Engineer: The target is an SCP2 domain-containing protein from Actinomycetes.

Target sequence: MNAPAAQPVTYPAAVDRLRSILTSSTLGEVGAVYAFHFTDGGEATLDGSSAAGLGYVDDDPAAHGLTPDFEVRLSREDFAKLVFGELHPMAGMATGRMKLTGSFKQAIKLDRLLKG

Starting minibinder: MRKLKRKIIRHLKRLIDFFEKNLKNSDGEERRMIYRLLDIVREFLREVENGDFSKRELKDRLKAFAERLKEEFA

Here is the predicted structure of the unmutated complex.
Amino acid sequence: MNAPAAQPVTYPAAVDRLRSILTSSTLGEVGAVYAFHFTDGGEATLDGSSAAGLGYVDDDPAAHGLTPDFEVRLSREDFAKLVFGELHPMAGMATGRMKLTGSFKQAIKLDRLLKG
Amino acid sequence: MRKLKRKIIRHLKRLIDFFEKNLKNSDGEERRMIYRLLDIVREFLREVENGDFSKRELKDRLKAFAERLKEEFA
């Protein structure tokens, strides 16, 4: 265990990690529907509208009859970094890597959720 | 160089607009945090608008600005 693990943060690994964070007990604490719009293509939803919400799905909210409370536009690479704590939301916004729409409260909730 | 400066200015103005919109609907603790964040962003925007920085200097300052925002948000 002498060398640091320098592995690429990948989108599939980030989804796995996010799903491990989103248990039945934590999903209701989100209290919102998030839409993710990937600049390199595709969309995803975090449905934390209730404890019985859909969780993370690889589809936009409209496909599930949902209206997002918060929207995030970023690359899949940056999404993975966000989930693994390698990109702070404020830093992402400051550098133009992330574009947010919605309330500041939702940005705070997302950041707290990702820190576990 | 001028493209990077203009890009950063555009992003900072969008960030200010985001915080200003949220300030109107904020309450006590959230409101105080947003005022502190706005002060930092506005200060950096003035610095970028008035400064004559190399590409490397501008990137370094953007990194420092991002770290400062993280610290205030913690």

Analyst: All structures and binding effects here are computed predictions, not experimental measurements.

Engineer: What does D27->E/I34->K/F65->Q/F73->L do to the binder?

Analyst: It is predicted to bind far worse, with no reliable placement on the target. Binder I34 originally touches the target's F104, F65 touches its A94, and F73 lies against its H88, M90, F104, I108 and D111. Shrinking or polarizing these hydrophobic side chains probably costs burial. The starting design remains the current lead.

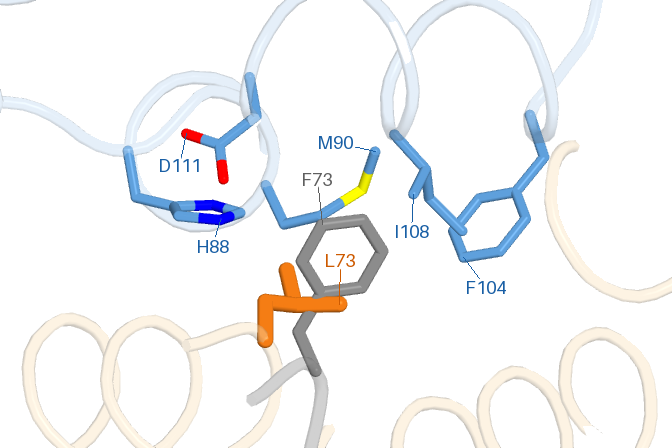
F73->L beside target H88, M90, F104, I108 and D111, with the old side chain gray, the new one orange and target residues blue. Here and below, any dashes link polar atoms that lie close in one sampled model; the text follows the consensus of the predictions, so the two can differ.

Engineer: What about A66->M/L69->F/K70->R, all in helix 3?

Analyst: Predicted affinity decreases sharply, and the binding position becomes uncertain. The original residues sit by the target's A91, M90 and H88, respectively. The added bulk may crowd that surface.

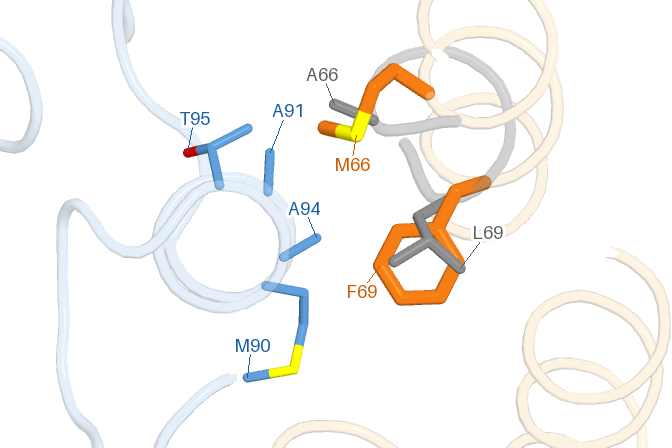
A66->M/L69->F near target M90, A91, A94 and T95.

Engineer: And A66->L/K70->R?

Analyst: It scores level with the current lead, which stays. L66 extends from target A91 to T95, and R70 keeps target H88, while binder N22 loses a hydrogen bond to the target's G102 backbone. Arginine looks tolerable, so M66 or F69 more likely explains the previous drop.

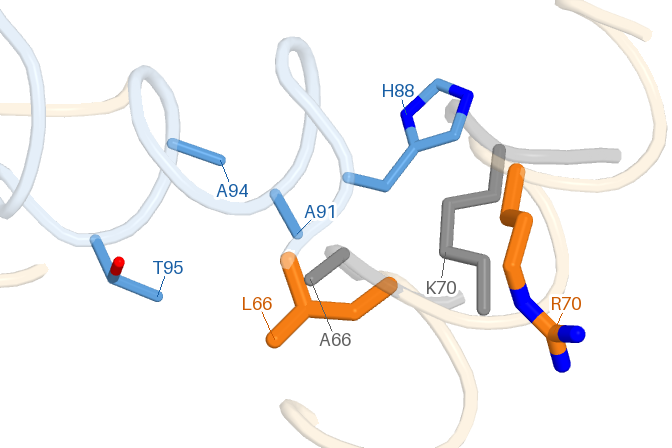
A66->L/K70->R with target H88, A91, A94 and T95.

Engineer: How does L15->F/E30->A/L37->R/K70->F fare?

Analyst: The predicted effect is strongly negative, leaving no trustworthy complex. In the current lead, L15 on helix 1 meets target M93 and A94, while E30 and L37 on helix 2 flank target F104. The contact with target H88 is altered too, so the cause cannot be singled out.

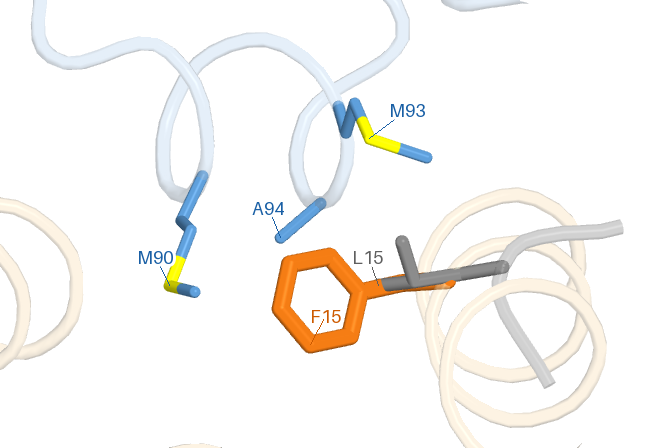
L15->F alongside target M90, M93 and A94.

Engineer: Next is E30->R/F65->K/K70->E/F73->Y.

Analyst: This scores far below the current lead and has no dependable pose. R30 would bring positive charge toward the target's K105, and K65 replaces a hydrophobic neighbor of its A94 with a charge. Either could hurt.

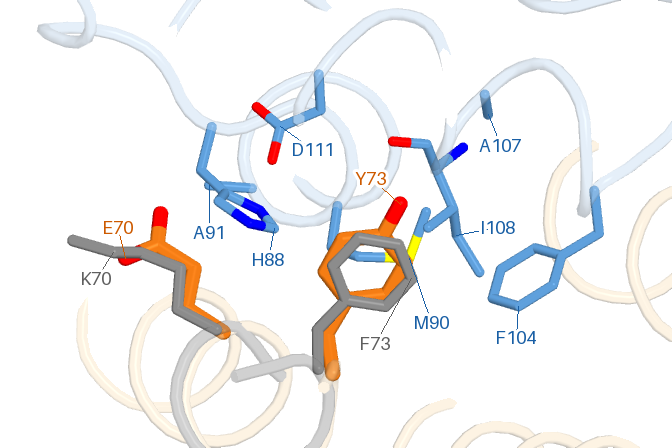
F73->Y/K70->E amid target H88, M90, A91, F104, I108 and D111.

Engineer: What happens with R14->K/F19->R/F73->Y?

Analyst: Predicted affinity falls steeply, and the binder cannot be placed with confidence. K14 retains a positive charge where R14 sits near target K99. Binder F19 rests against target M90 and F104, a greasy site that probably suits arginine poorly, though Y73 may also contribute.

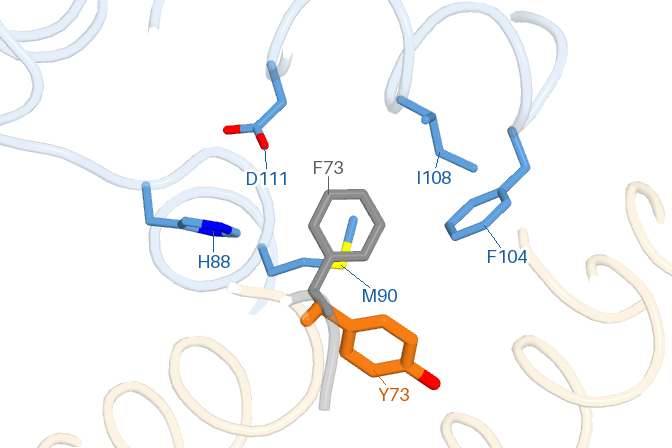
F73->Y overlaid on the earlier pose, with target H88, M90, F104, I108 and D111.

Engineer: And F18->W/A66->I/F73->W?

Analyst: It is predicted to bind better and becomes the current lead. W18 keeps target M93 and F104, adds L100 and A107, and hydrogen-bonds to the G102 backbone. W73, near the binder's end, keeps its old neighbors, reaches target P89 and A107, and hydrogen-bonds to D111. I66 still touches target A91.

Tryptophan offers a broad ring plus an NH donor, which seems to suit hydrophobic sites with polar edges, although the swaps share the credit. Binder H11 also gains a hydrogen bond to the target's T95 backbone.

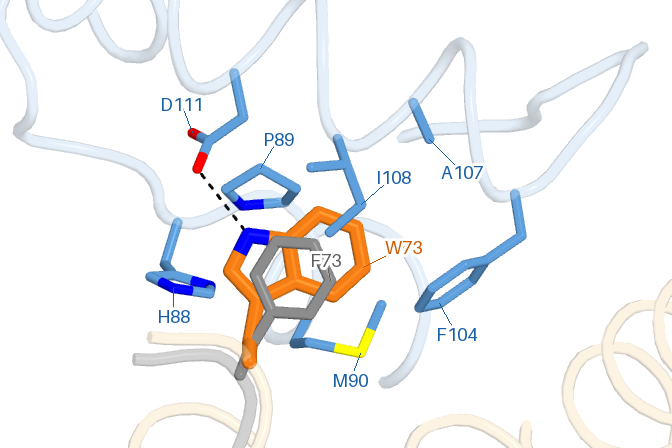
F73->W among target H88, P89, M90, F104, A107, I108 and D111.

Engineer: Building on that, what does L15->R/F19->M/M33->A/L69->V give?

Analyst: The predicted effect is heavily negative, with no credible docking. Arginine puts a charge where leucine meets target M93, and the other swaps trim the binder's cover over target M90 and F104. Both changes plausibly weaken the hydrophobic center.

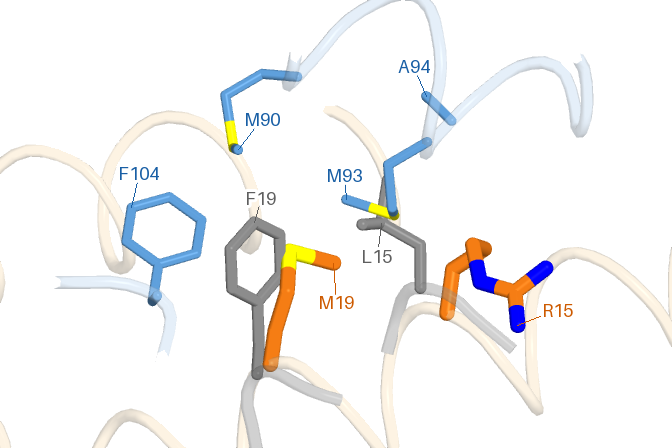
L15->R/F19->M facing target M90, M93, A94 and F104.

Engineer: How about N22->L/W73->R?

Analyst: It is predicted to bind much worse, and its pose is unresolved. Leucine cannot make the side-chain hydrogen bond from N22 to the target's F104 backbone. Arginine might pair with target D111, but probably cannot replace the tryptophan ring against M90, F104 and I108.

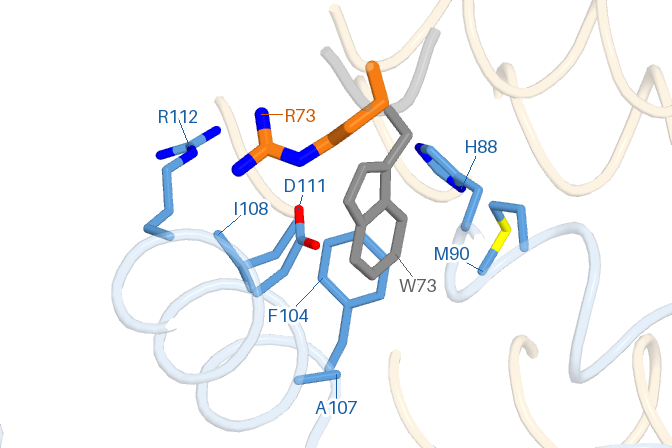
W73->R superimposed on the earlier pose, near target H88, M90, F104, I108, D111 and R112.

Engineer: What of F19->Y/L37->W/I66->K?

Analyst: It scores well below the current lead. Y19 keeps target M90 and F104, W37 adds M90, and K66 adds T95, while binder H11 loses its hydrogen bond to the T95 backbone. These contacts hardly explain so large a drop, though burying a hydroxyl or a charge may be costly.

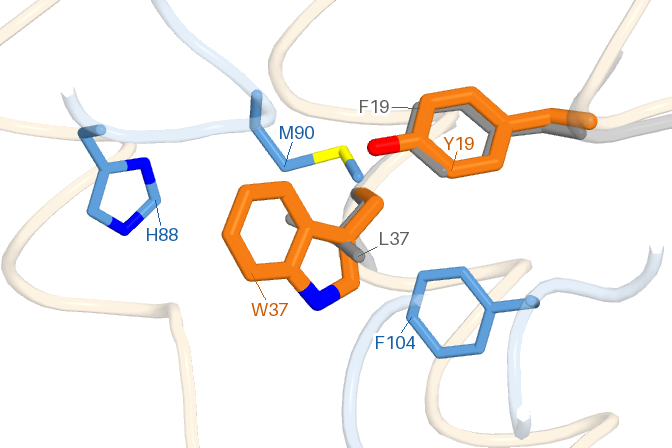
F19->Y/L37->W with target H88, M90 and F104.

Engineer: And H11->V/N22->K in helix 1?

Analyst: Predicted affinity decreases greatly, and no convincing complex forms. Both original residues hydrogen-bond to target backbone, H11 at T95 and N22 at F104. Valine has no polar group, and lysine is longer and charged, so both anchors may be lost.

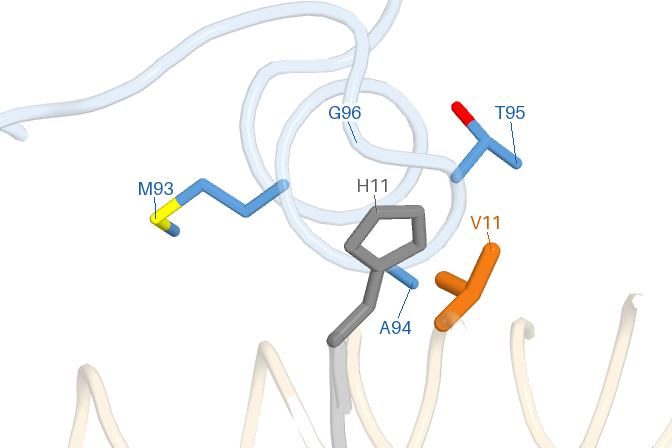
H11->V next to target M93, A94, T95 and G96.

Engineer: What does H11->N/D39->S do?

Analyst: Predicted affinity increases, making this the current lead. N11 keeps the hydrogen bond to the target's T95 backbone but sheds histidine's other contacts with T95 and G96, so a compact polar group appears sufficient. Position 39, in helix 2, has no stable target contact before or after. Binder E30 gains a salt bridge to target K105, and I66 reaches target A94. Which swap is responsible is unclear.

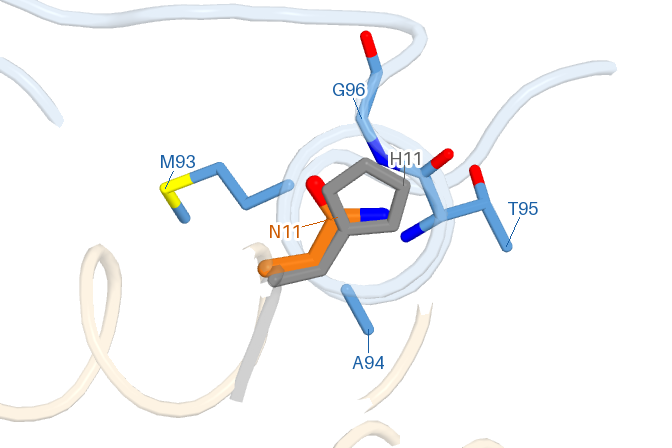
H11->N beside target M93, A94, T95 and G96.

Engineer: Then L15->F/F65->W/L69->I/K70->I?

Analyst: This is predicted to bind far worse. F15 spreads from target M93 to M90 and A94, W65 leans more fully on A94, and I69 and I70 keep target M90 and H88. The contacts reveal no cause, but touching more of the target evidently need not mean fitting better.

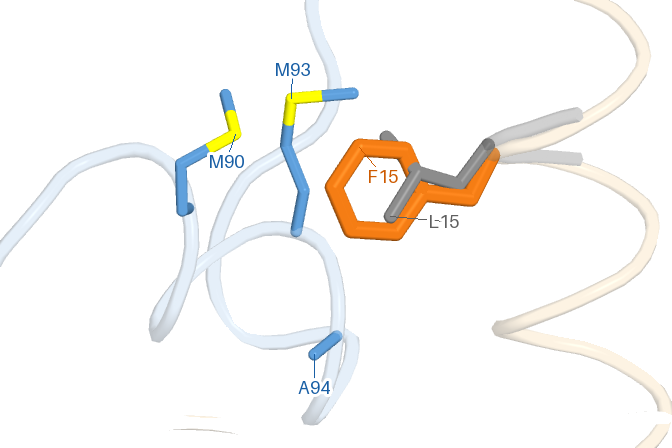
L15->F against target M90, M93 and A94.

Engineer: How does F19->R/E30->A/L37->M/L69->K compare?

Analyst: It scores far below the current lead, without a reliable binding mode. R19 and K69 put charges where hydrophobic residues touch target M90, and A30 removes the salt bridge to target K105. Any of these could be harmful.

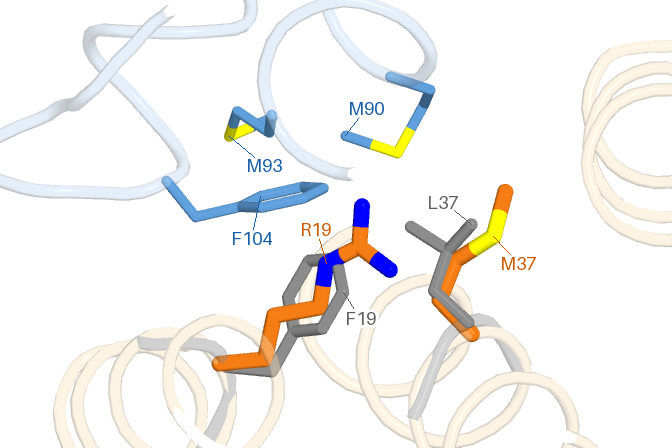
F19->R/L37->M laid onto the earlier pose, with target M90, M93 and F104.

Engineer: What about L37->K/V41->T/N50->D/A74->S?

Analyst: The predicted effect is positive, and this becomes the current lead. K37 touches target F104 as leucine did, perhaps through its hydrocarbon stem, with the charge left in water. T41 and D50 make no lasting target contact, and S74 only grazes target R112. Binder E30 still touches target K105 but loses the salt bridge. The contacts do not clearly account for the gain.

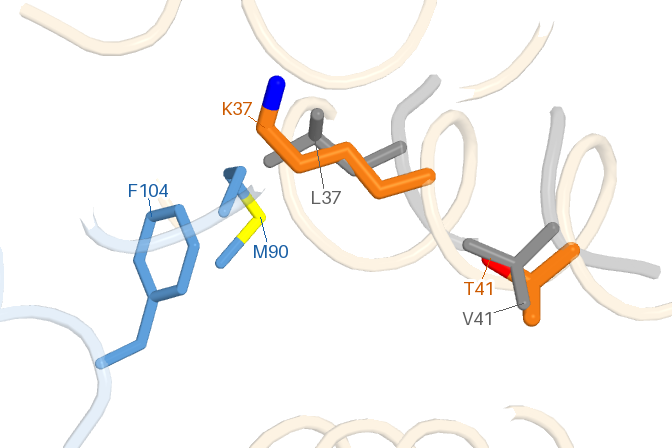
L37->K/V41->T with target M90 and F104.

Engineer: And L15->V/R61->K?

Analyst: Predicted affinity is essentially unchanged, so the current lead stays. V15 keeps target M93 but gives up A94, which binder F65 now touches. Position 61, in helix 3, has no steady target contact either way. A smaller aliphatic residue seems acceptable at 15.

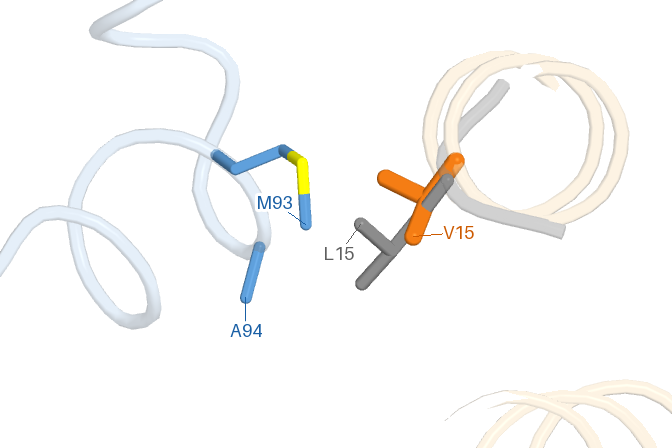
L15->V near target M93 and A94.

Engineer: What is the result for L15->F/E30->G?

Analyst: It is predicted to bind much worse. F15 adds target M90, while binder F19 loses it. G30 gives up target F104 and K105, including a hydrogen bond to the K105 backbone, and glycine may also loosen helix 2. Either swap could be responsible.

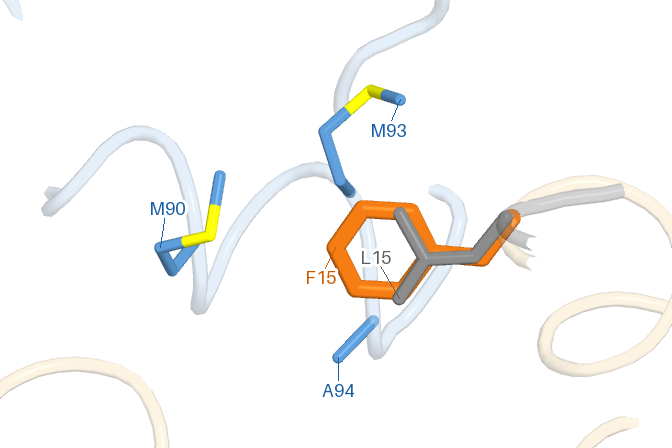
L15->F with target M90, M93 and A94.

Engineer: Next, R14->K/L15->R/E30->R/M33->L?

Analyst: The predicted effect is severely negative, and the placement is uncertain. R15 brings charge to the target's M93 and A94, R30 may repel its K105, and L33 reshapes a contact with its F104. The added positive charge is a plausible cause.

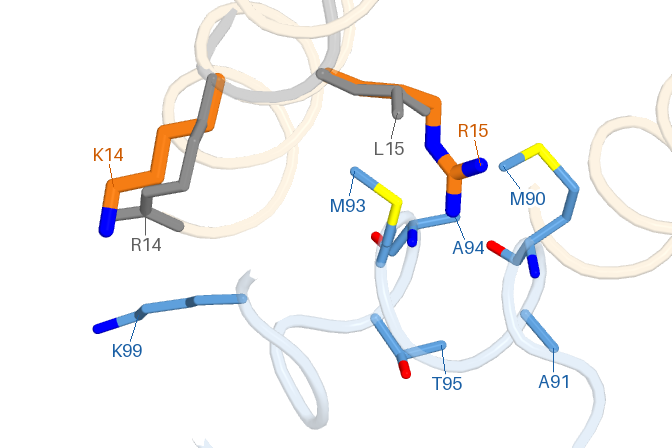
L15->R/R14->K overlaid on the earlier pose, with target M90, A91, M93, A94, T95 and K99.

Engineer: And K70->M/E72->N?

Analyst: It scores about the same as the current lead and is not carried forward. M70 touches target H88 just as lysine does, suggesting that the charge is dispensable. Position 72 stays without a stable target contact.

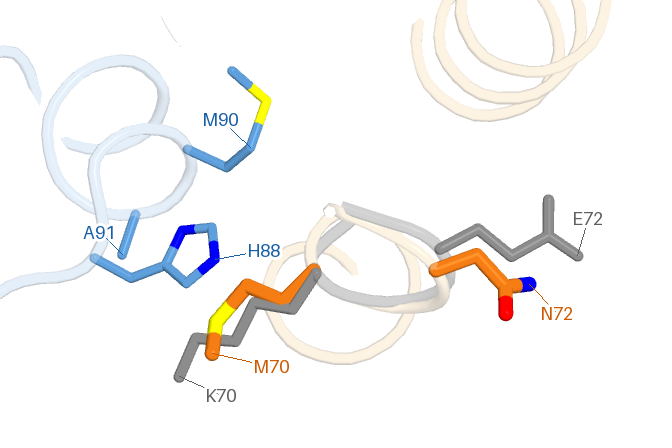
K70->M/E72->N near target H88, M90 and A91.

Engineer: Which design is best overall?

Analyst: The one combining F18->W/A66->I/F73->W, H11->N/D39->S and L37->K/V41->T/N50->D/A74->S. It is predicted to bind far better than the start, with a confidently modelled interface.

Its sequence: MRKLKRKIIRNLKRLIDWFEKNLKNSDGEERRMIYRKLSITREFLREVEDGDFSKRELKDRLKAFIERLKEEWS

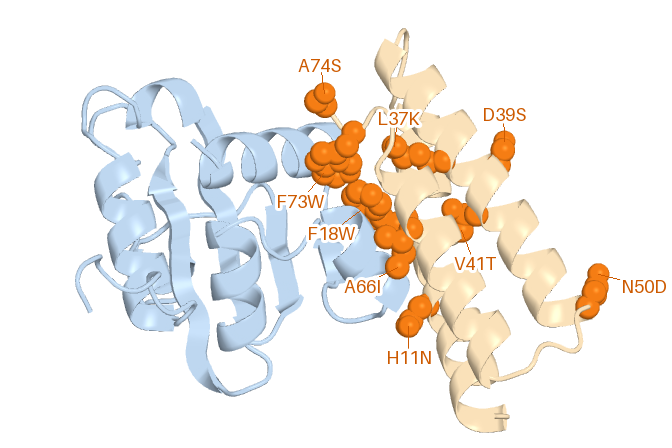
The whole final complex, with the target pale blue, the binder pale orange and side chains that differ from the start as orange spheres.

Engineer: So what does this target want from a binder?

Analyst: The predictions favor hydrophobic cover over the target's M90, M93 and F104. On the binder, that means tryptophans at 18 and 73, which also hydrogen-bond to the target's G102 backbone and D111, supported by F19, M33, I34, I66 and L69. Position 15 suits leucine or valine.

Around that center, they favor asparagines at 11 and 22 for hydrogen bonds to target backbone, and glutamate at 30 beside target K105. Lysine is accommodated at 37, and lysine, arginine or methionine at 70.

They argue against charges at 15, 19 or 69, phenylalanine at 15, replacing N22 or E30, and giving up W73. Because every design changes several residues, these preferences are inferred from combinations rather than established swap by swap.